Q: The target is a bacterial VOC family protein: MTIINPINYDQIDHVVLRARDIDIMLTFYRDVLGCEVVKHNEPMGLYHLRAGSSMIDLVDMNGKLGPDGGAAPGLEGHNMDHFALRLTRFDGPALQAWFSQQGVEVGGEVQRFGAKGDGPSMYLNDPEGNRLELKGPEKIAT

The starting nanobody, numbered sequentially along its chain, is: EVQLVESGGGVVQPGGSLRLSCVASRIIVRNVNMAWYRQTPGNQRDWLATILTGGGALYADSVKGRFTVSRDNAKNTVYLQMNSLRPEDTALYYCRDLRYDYWGQGTLVTVSS

Co-folded model of the target and the binder:
Amino acid sequence: MTIINPINYDQIDHVVLRARDIDIMLTFYRDVLGCEVVKHNEPMGLYHLRAGSSMIDLVDMNGKLGPDGGAAPGLEGHNMDHFALRLTRFDGPALQAWFSQQGVEVGGEVQRFGAKGDGPSMYLNDPEGNRLELKGPEKIAT
Amino acid sequence: EVQLVESGGGVVQPGGSLRLSCVASRIIVRNVNMAWYRQTPGNQRDWLATILTGGGALYADSVKGRFTVSRDNAKNTVYLQMNSLRPEDTALYYCRDLRYDYWGQGTLVTVSS
Repeated sequence: MTIINPINYDQIDHVVLRARDIDIMLTFYRDVLGCEVVKHNEPMGLYHLRAGSSMIDLVDMNGKLGPDGGAAPGLEGHNMDHFALRLTRFDGPALQAWFSQQGVEVGGEVQRFGAKGDGPSMYLNDPEGNRLELKGPEKIAT
Repeated sequence: EVQLVESGGGVVQPGGSLRLSCVASRIIVRNVNMAWYRQTPGNQRDWLATILTGGGALYADSVKGRFTVSRDNAKNTVYLQMNSLRPEDTALYYCRDLRYDYWGQGTLVTVSS
């Protein structure tokens, strides 16, 4: 009897960030990054935000789930190194103008490898210092 | 080590205005996100506003359009301009450094006739 690996990936469905102040984090992801809050599990302190076909979840450190990961994320222990959100279109000048209008510091456009190949990227931080990458689609090269 | 000192609280009538100040020492306010909170007796602190290092501002829905957070880097000071004050704005107001998580001791705002 041969057991064939039954795991068939599609994509990363979501990531979960622990938030020291859930209201600040919700405001940033909703109003600056344009994510949509699609579900809130109040007893657990868990918010589900849509980012295209994937999700970003926020866990309120003051809610029921918050302590499960130990000490709150911060300077001594980050949630992760960074994560990347893929955009359907990438217009570097337009992104820089938007973040400038919002008063959010962003890095310059760089090229980065990702799940669908090389494409333009731009880095920023959320209000609690989690590093994010906005990643454009693969450019049609010559 | 880091010290945050709020001032500018007081008694004001409904519809009035106040400007709160938060003077920082041993931290450069331009380099960290700074926030304002308020607290009424028996309740947790409520977030009001944040000024980002890039100069942008985030507001809680309850104060949007009435309160404005700003920063004067030369004075190492963060401000909260509060307009159209209501009795429910009566609270102890705190500033907070969001990078190192220091709090001030608070300044009292009372809105009453």

The structures and binding outcomes here are computed estimates, and none has been measured.

The first step swaps the nanobody's Asp101 to Glu, in CDR3. What does it do?

A: Asp101 has no lasting contact with the target. With Glu, predicted affinity increases, making this the best design so far. Glu101 lies against the target's Arg20 and forms a salt bridge with it. The extra methylene probably brings the same negative charge within reach.

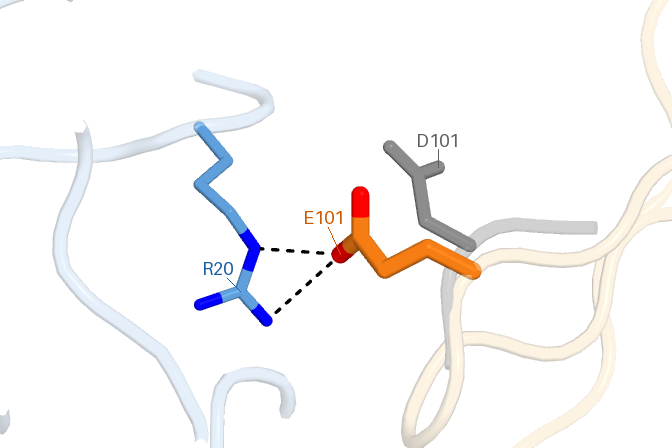
Asp101 to Glu beside the target's Arg20, with the old side chain gray, the new one orange and target residues blue. In every panel, a dashed line is a polar contact in that particular model; some don't hold up in repeat predictions, and the text doesn't count them.

Q: What about Gly56 to His, in CDR2?

A: Gly56 makes a backbone-to-backbone hydrogen bond with the target's Gly103. The calculation strongly disfavors the swap, so Gly stays. No reliable binding arrangement emerges, but backbones this close plausibly leave little room for a side chain.

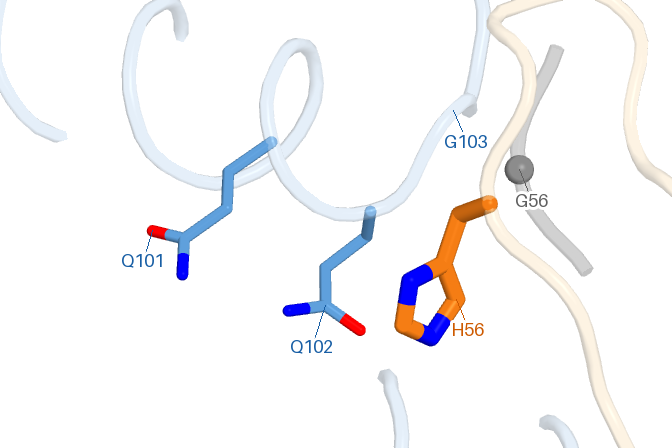
Gly56 to His, with the target's Gln101, Gln102 and Gly103.

Q: And Thr50 to Val with Gly54 to Ala, both in CDR2?

A: Thr50 grazes the target's Ile24, and Gly54 brushes its Gly103 and Glu105. Predicted affinity is essentially unchanged, and the pair is not kept. Val50 now rests on Ile24, and Ala54 on Val104 and Glu105. However, Glu105 loses its salt bridge to the nanobody's Arg30 and its hydrogen bond to Thr53, so the added packing may simply offset lost polar contacts.

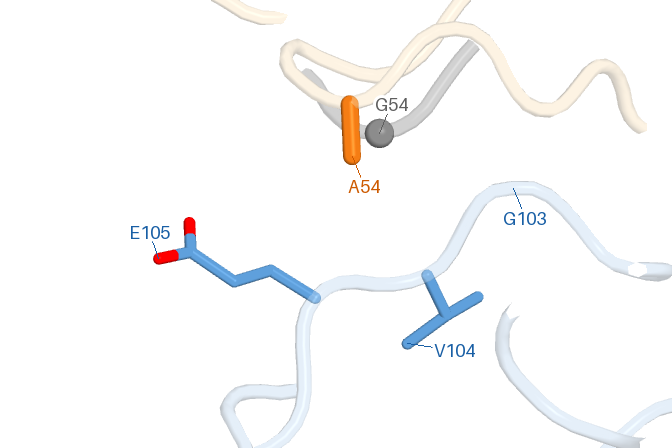
Gly54 to Ala, with the target's Gly103, Val104 and Glu105.

Q: How do Gly54 to Ser, Gly56 to Tyr, Tyr59 to Gln and Tyr100 to Ser fare together?

A: The glycines sit by the target's Gly103, Tyr59 skims its Thr27, and Tyr100 leans on its Leu75. Predicted affinity decreases sharply, and the set is dropped. The model cannot place this variant with confidence. Another ring at position 56 is a likely culprit, though the other swaps may contribute.

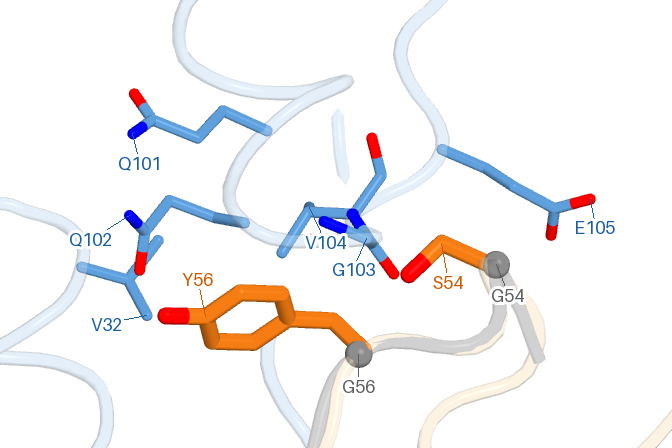
Gly56 to Tyr and Gly54 to Ser, overlaid on the earlier pose near the target's Gln102 through Glu105.

Q: Next come Leu52 to Phe, Gly55 to Leu, Leu58 to Ile and Arg96 to Lys. What happens?

A: Leu52 contacts the target's Pro127, and Leu58 covers its helix residues Thr27 and Phe28. Gly55 only just reaches the target's Gly103, as Arg96 does its Asp21. The combination is heavily disfavored by the calculation and set aside. With no dependable complex to inspect, one can only suspect that added bulk and altered branching spoil the fit of CDR2.

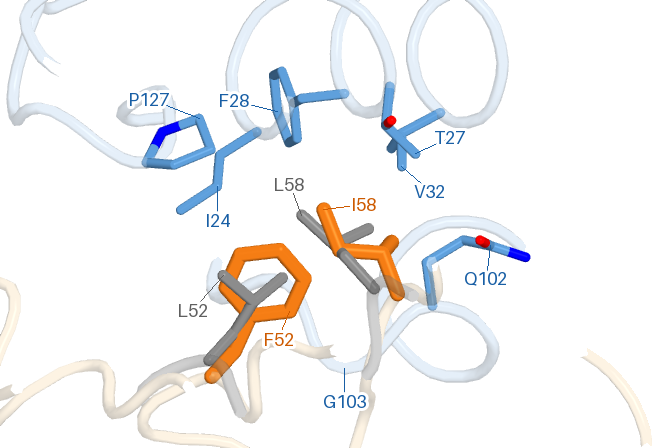
Leu52 to Phe and Leu58 to Ile, near the target's Thr27, Phe28 and Pro127.

Q: What follows from Ala57 to Pro with Arg96 to Tyr?

A: Ala57 in CDR2 lightly touches the target's Gln102, and Arg96 in CDR3 is at the edge of its Asp21. There is a large decrease in predicted affinity, so neither stays. The variant's placement is uncertain. Proline could distort the backbone next to Gly56, while tyrosine removes a positive charge near an acidic residue.

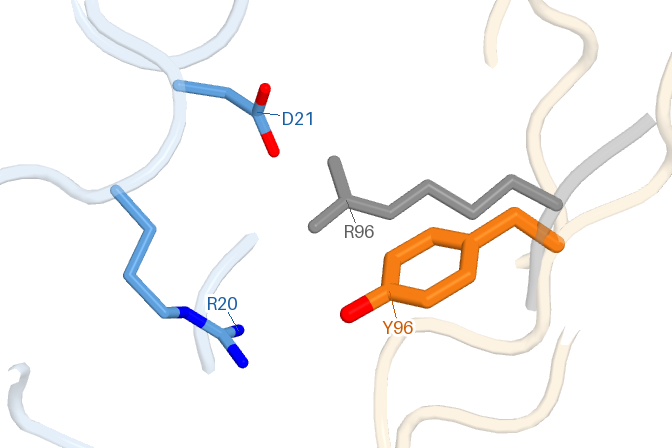
Arg96 to Tyr, with the target's Arg20 and Asp21.

Q: And Leu52 to Arg with Arg99 to Asn?

A: Leu52 sits against the target's Pro127, and Arg99 against its Leu75. The calculation comes out strongly against the pair, which is discarded. It finds no convincing way to dock the variant. Both partners are nonpolar, so a charge at 52 or a short polar side chain at 99 may suit them poorly.

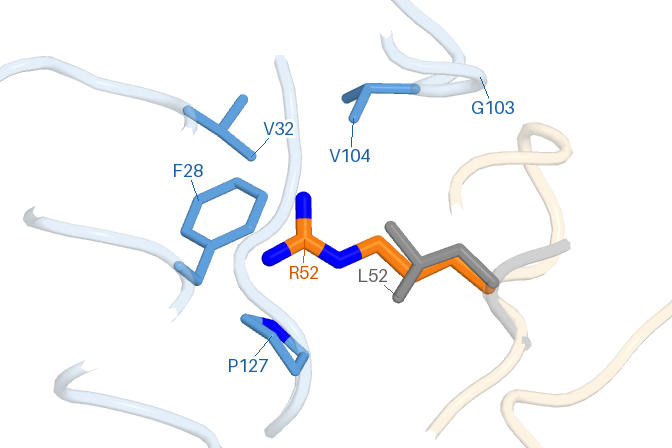
Leu52 to Arg, overlaid on the earlier pose near the target's Phe28, Val104 and Pro127.

Q: What of Ile28 to Asp, Thr53 to Ala, Gly54 to Leu and Glu101 back to Asp?

A: Ile28 in CDR1 has no regular target partner. Thr53 hydrogen-bonds to the target's Glu105, Gly54 lies just beside that residue, and Glu101 pairs with the target's Arg20. Predicted affinity decreases steeply, and the best design so far stands. No trustworthy structure results. Reversing the first step probably costs something, and losing the Thr53 hydroxyl or crowding position 54 could add to it.

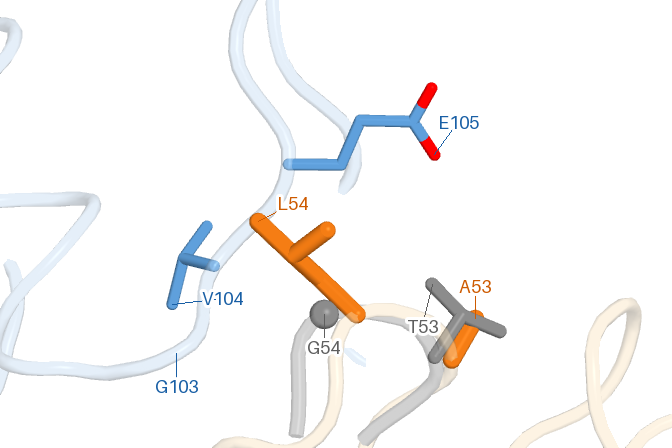
Gly54 to Leu and Thr53 to Ala, with the target's Gly103, Val104 and Glu105.

Q: How about Thr53 to Asn, Leu98 to Met, Tyr100 to Trp and Glu101 to Asp?

A: Thr53 bonds to the target's Glu105. In CDR3, Leu98 touches the target's Ile24 and makes a backbone hydrogen bond to its Arg20, while Tyr100 meets Leu75 and Glu101 meets Arg20. This set is strongly disfavored by the calculation and goes no further. Its binding mode is unresolved. The swaps are chemically mild, but the shorter acid probably misses Arg20 again, and the others may disturb close fits.

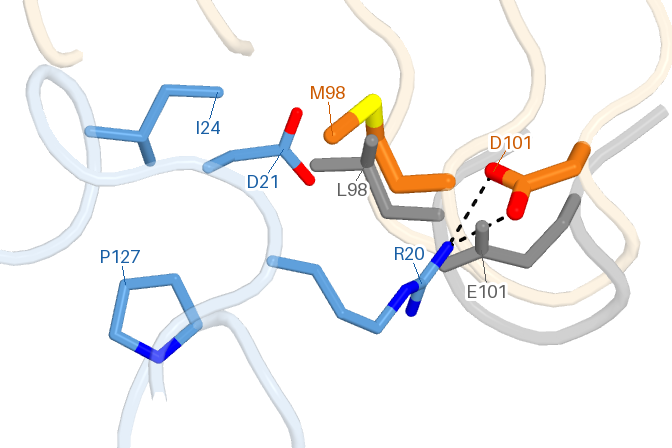
Leu98 to Met and Glu101 to Asp, with the target's Arg20, Asp21, Ile24 and Pro127.

Q: What if CDR2 takes Thr50 to Tyr, Ala57 to Glu, Leu58 to Ile and Tyr59 to Gly?

A: Leu58 lies across the target's Thr27 and Phe28. Thr50, Ala57 and Tyr59 make glancing contact with its Ile24, Gln102 and Thr27, respectively. A large decrease in predicted affinity rules the set out. The model settles on no clear complex. Tyr50 may be too big beside the target helix, and Gly59 may loosen the nanobody's strand, but neither is tested alone.

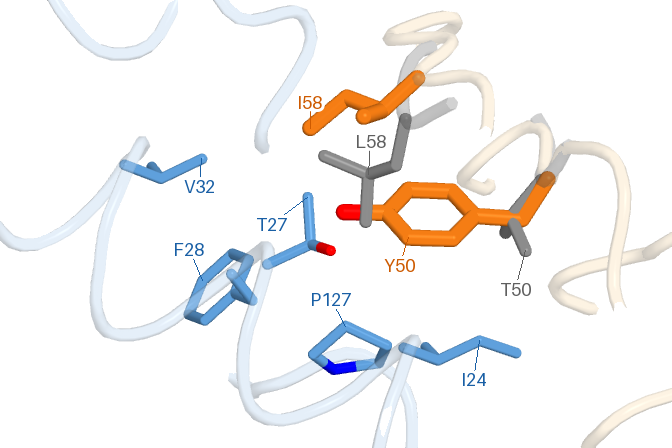
Leu58 to Ile and Thr50 to Tyr, near the target's Ile24, Thr27 and Phe28.

Q: Now Ile28 to Ser and Asn33 to Val, in CDR1, join Thr50 to Val and Gly54 to Ala. What is the result?

A: Ile28 makes no steady contact, and Asn33 hydrogen-bonds to the backbone of the target's Pro127. Thr50 grazes its Ile24, and Gly54 its Gly103 and Glu105. Predicted affinity increases, and all four swaps enter the best design so far.

Val33 nestles against Pro127, Val50 against Ile24, and Ala54 along Gly103, Val104 and Glu105. The nanobody's Leu52 also reaches the target's Phe28, while Arg30 and Thr53 again lose their bonds to Glu105. Because the CDR2 pair alone was neutral, the gain seems to need one or both CDR1 swaps. Val33 is the likelier contributor, since it offers a nonpolar surface to the proline and Ser28 has no steady partner.

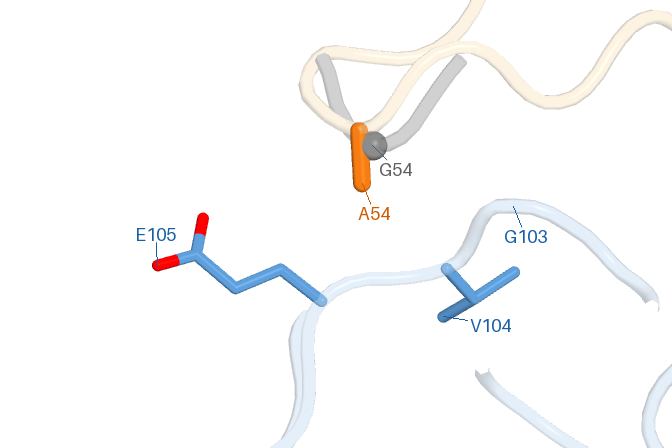
Gly54 to Ala, alongside the target's Gly103, Val104 and Glu105.

Q: From there, what about Leu52 to Ile, Gly56 to Ala, Arg96 to Lys and Tyr100 to Asn?

A: Leu52 spans the target's Phe28 and Pro127, Gly56 bonds to its Gly103, and Tyr100 rests on its Leu75. Arg96 here forms a salt bridge with the target's Asp21, close to the like-charged Arg20. The calculation disfavors the set by a wide margin, so it is left behind. No credible arrangement appears. Even a methyl group may be too much at 56, although the other swaps also alter existing contacts.

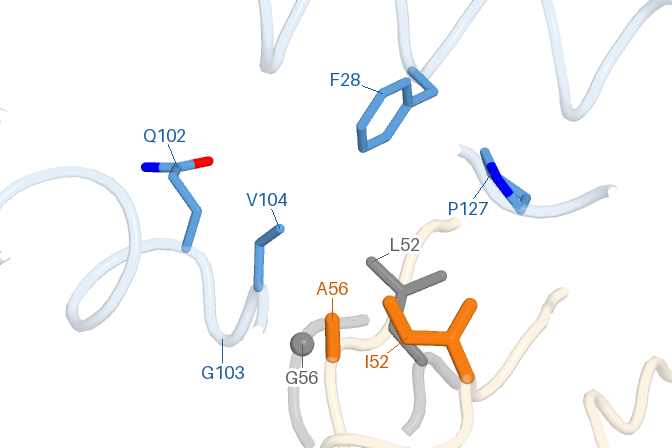
Leu52 to Ile and Gly56 to Ala, near the target's Phe28, Gly103 and Pro127.

Q: And Val32 to Ile with Arg99 to Lys?

A: Val32 in the nanobody's CDR1 has no consistent target contact, and Arg99 lies along the target's Leu75. The pair is favored by the calculation and joins the best design so far. Ile32 still has no steady partner, and Lys99 keeps the Leu75 contact, presumably through its hydrocarbon stem. These contacts do not explain the gain or show which swap provides it.

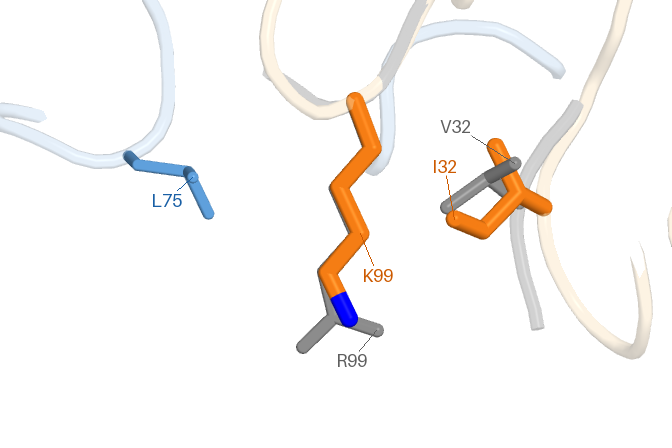
Arg99 to Lys and Val32 to Ile, with the target's Leu75.

Q: What comes of Thr53 to Ile with Glu101 to Ser?

A: Thr53 now only brushes the target's Glu105, while Glu101 holds the salt bridge with its Arg20. Predicted affinity decreases greatly, and both swaps are rejected. Ile53 finds no stable contact, and Ser101 offers Arg20 only a hydrogen bond. The nanobody's Leu52, Ala54 and Leu98 also come away from the target's Phe28, Gly103 and Pro127, respectively. The lost charge pair and looser packing probably both matter.

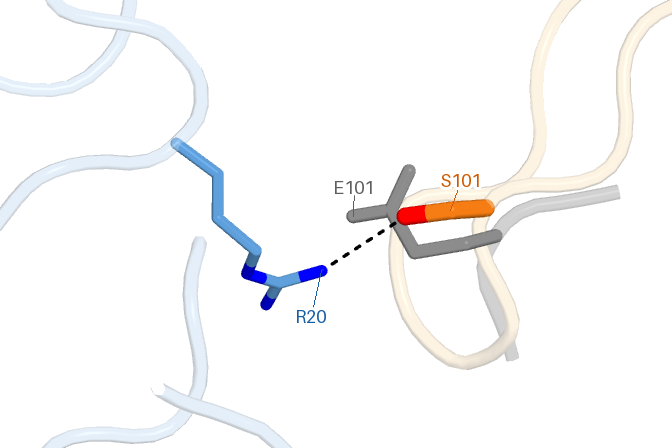
Glu101 to Ser, with the target's Arg20.

Q: What does Gly56 to Ile do by itself?

A: Gly56 still shares its backbone hydrogen bond with the target's Gly103. The swap is strongly disfavored by the calculation, and Gly remains. Ile56 presses against the target's Gln102 and Gly103, but the backbone bond is gone. Leu52 also loses the target's Phe28, and Ala54 its Glu105. As may be true of His, Tyr and Ala here, the side chain seems to keep CDR2 from seating closely.

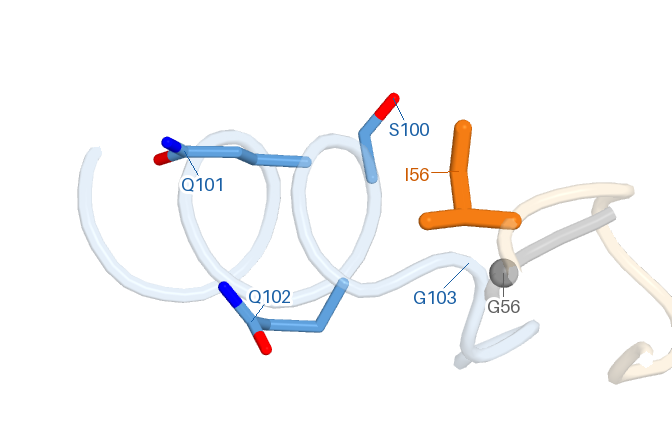
Gly56 to Ile, with the target's Ser100, Gln101, Gln102 and Gly103.

Q: And Tyr59 to Arg with Tyr100 to Arg?

A: Tyr59 skims the target's Thr27, and Tyr100 leans on its Leu75. Predicted affinity decreases, so both tyrosines stay. Arg59 has no lasting contact, while Arg100 still meets Leu75. A flexible, charged side chain may cover that leucine less well than a ring, but the two swaps cannot be separated.

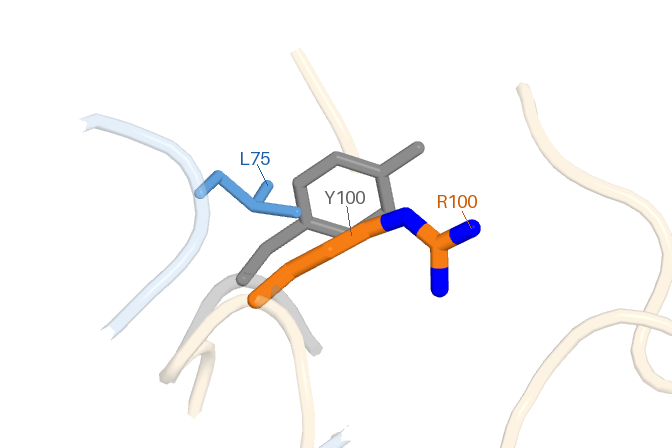
Tyr100 to Arg, with the target's Leu75.

Q: Which design is best overall?

A: It carries Ile28 to Ser, Val32 to Ile, Asn33 to Val, Thr50 to Val, Gly54 to Ala, Arg99 to Lys and Asp101 to Glu. Its predicted affinity is far higher than the starting design's, and its modelled interface is moderately confident.

The sequence is: EVQLVESGGGVVQPGGSLRLSCVASRISVRNIVMAWYRQTPGNQRDWLAVILTAGGALYADSVKGRFTVSRDNAKNTVYLQMNSLRPEDTALYYCRDLKYEYWGQGTLVTVSS

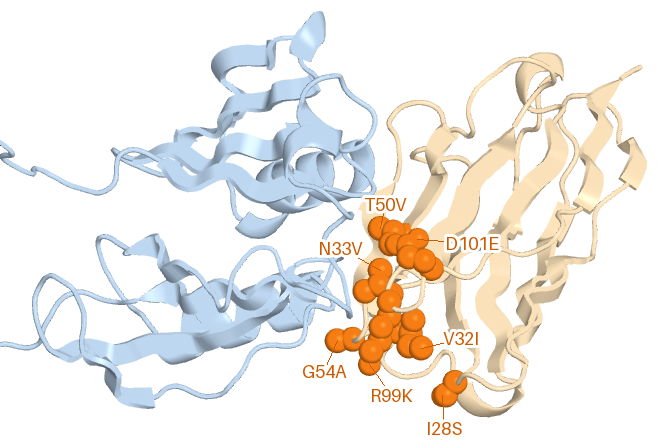
The whole final complex, with the target pale blue, the nanobody pale orange and side chains that differ from the start as orange spheres.

Q: What does this target want from a binder?

A: The predictions favor an acid long enough to reach the target's Arg20, as Glu101 does, with Arg96 and the framework's Tyr37 engaging its Asp21. They favor nonpolar cover for the target helix around Ile24, Thr27 and Phe28, supplied by the framework's Trp47 and by Val50, Leu52, Leu58 and Leu98. Val33, Leu52 and Leu98 meet the target's Pro127, while Lys99 and Tyr100 lie on its Leu75.

Along the target's Gly103 to Glu105 loop, small residues are favored: Ala54 for packing, and Gly55 and Gly56 for backbone hydrogen bonds. Polar bonds to Glu105 appear dispensable when packing improves.

The clearest things to avoid are a side chain at 56 and a shorter residue at 101. Replacing Leu52, Thr53, Leu58, Tyr59, Arg96 or Tyr100 is also disfavored in every variant tried, though always alongside other swaps, so those preferences are less certain.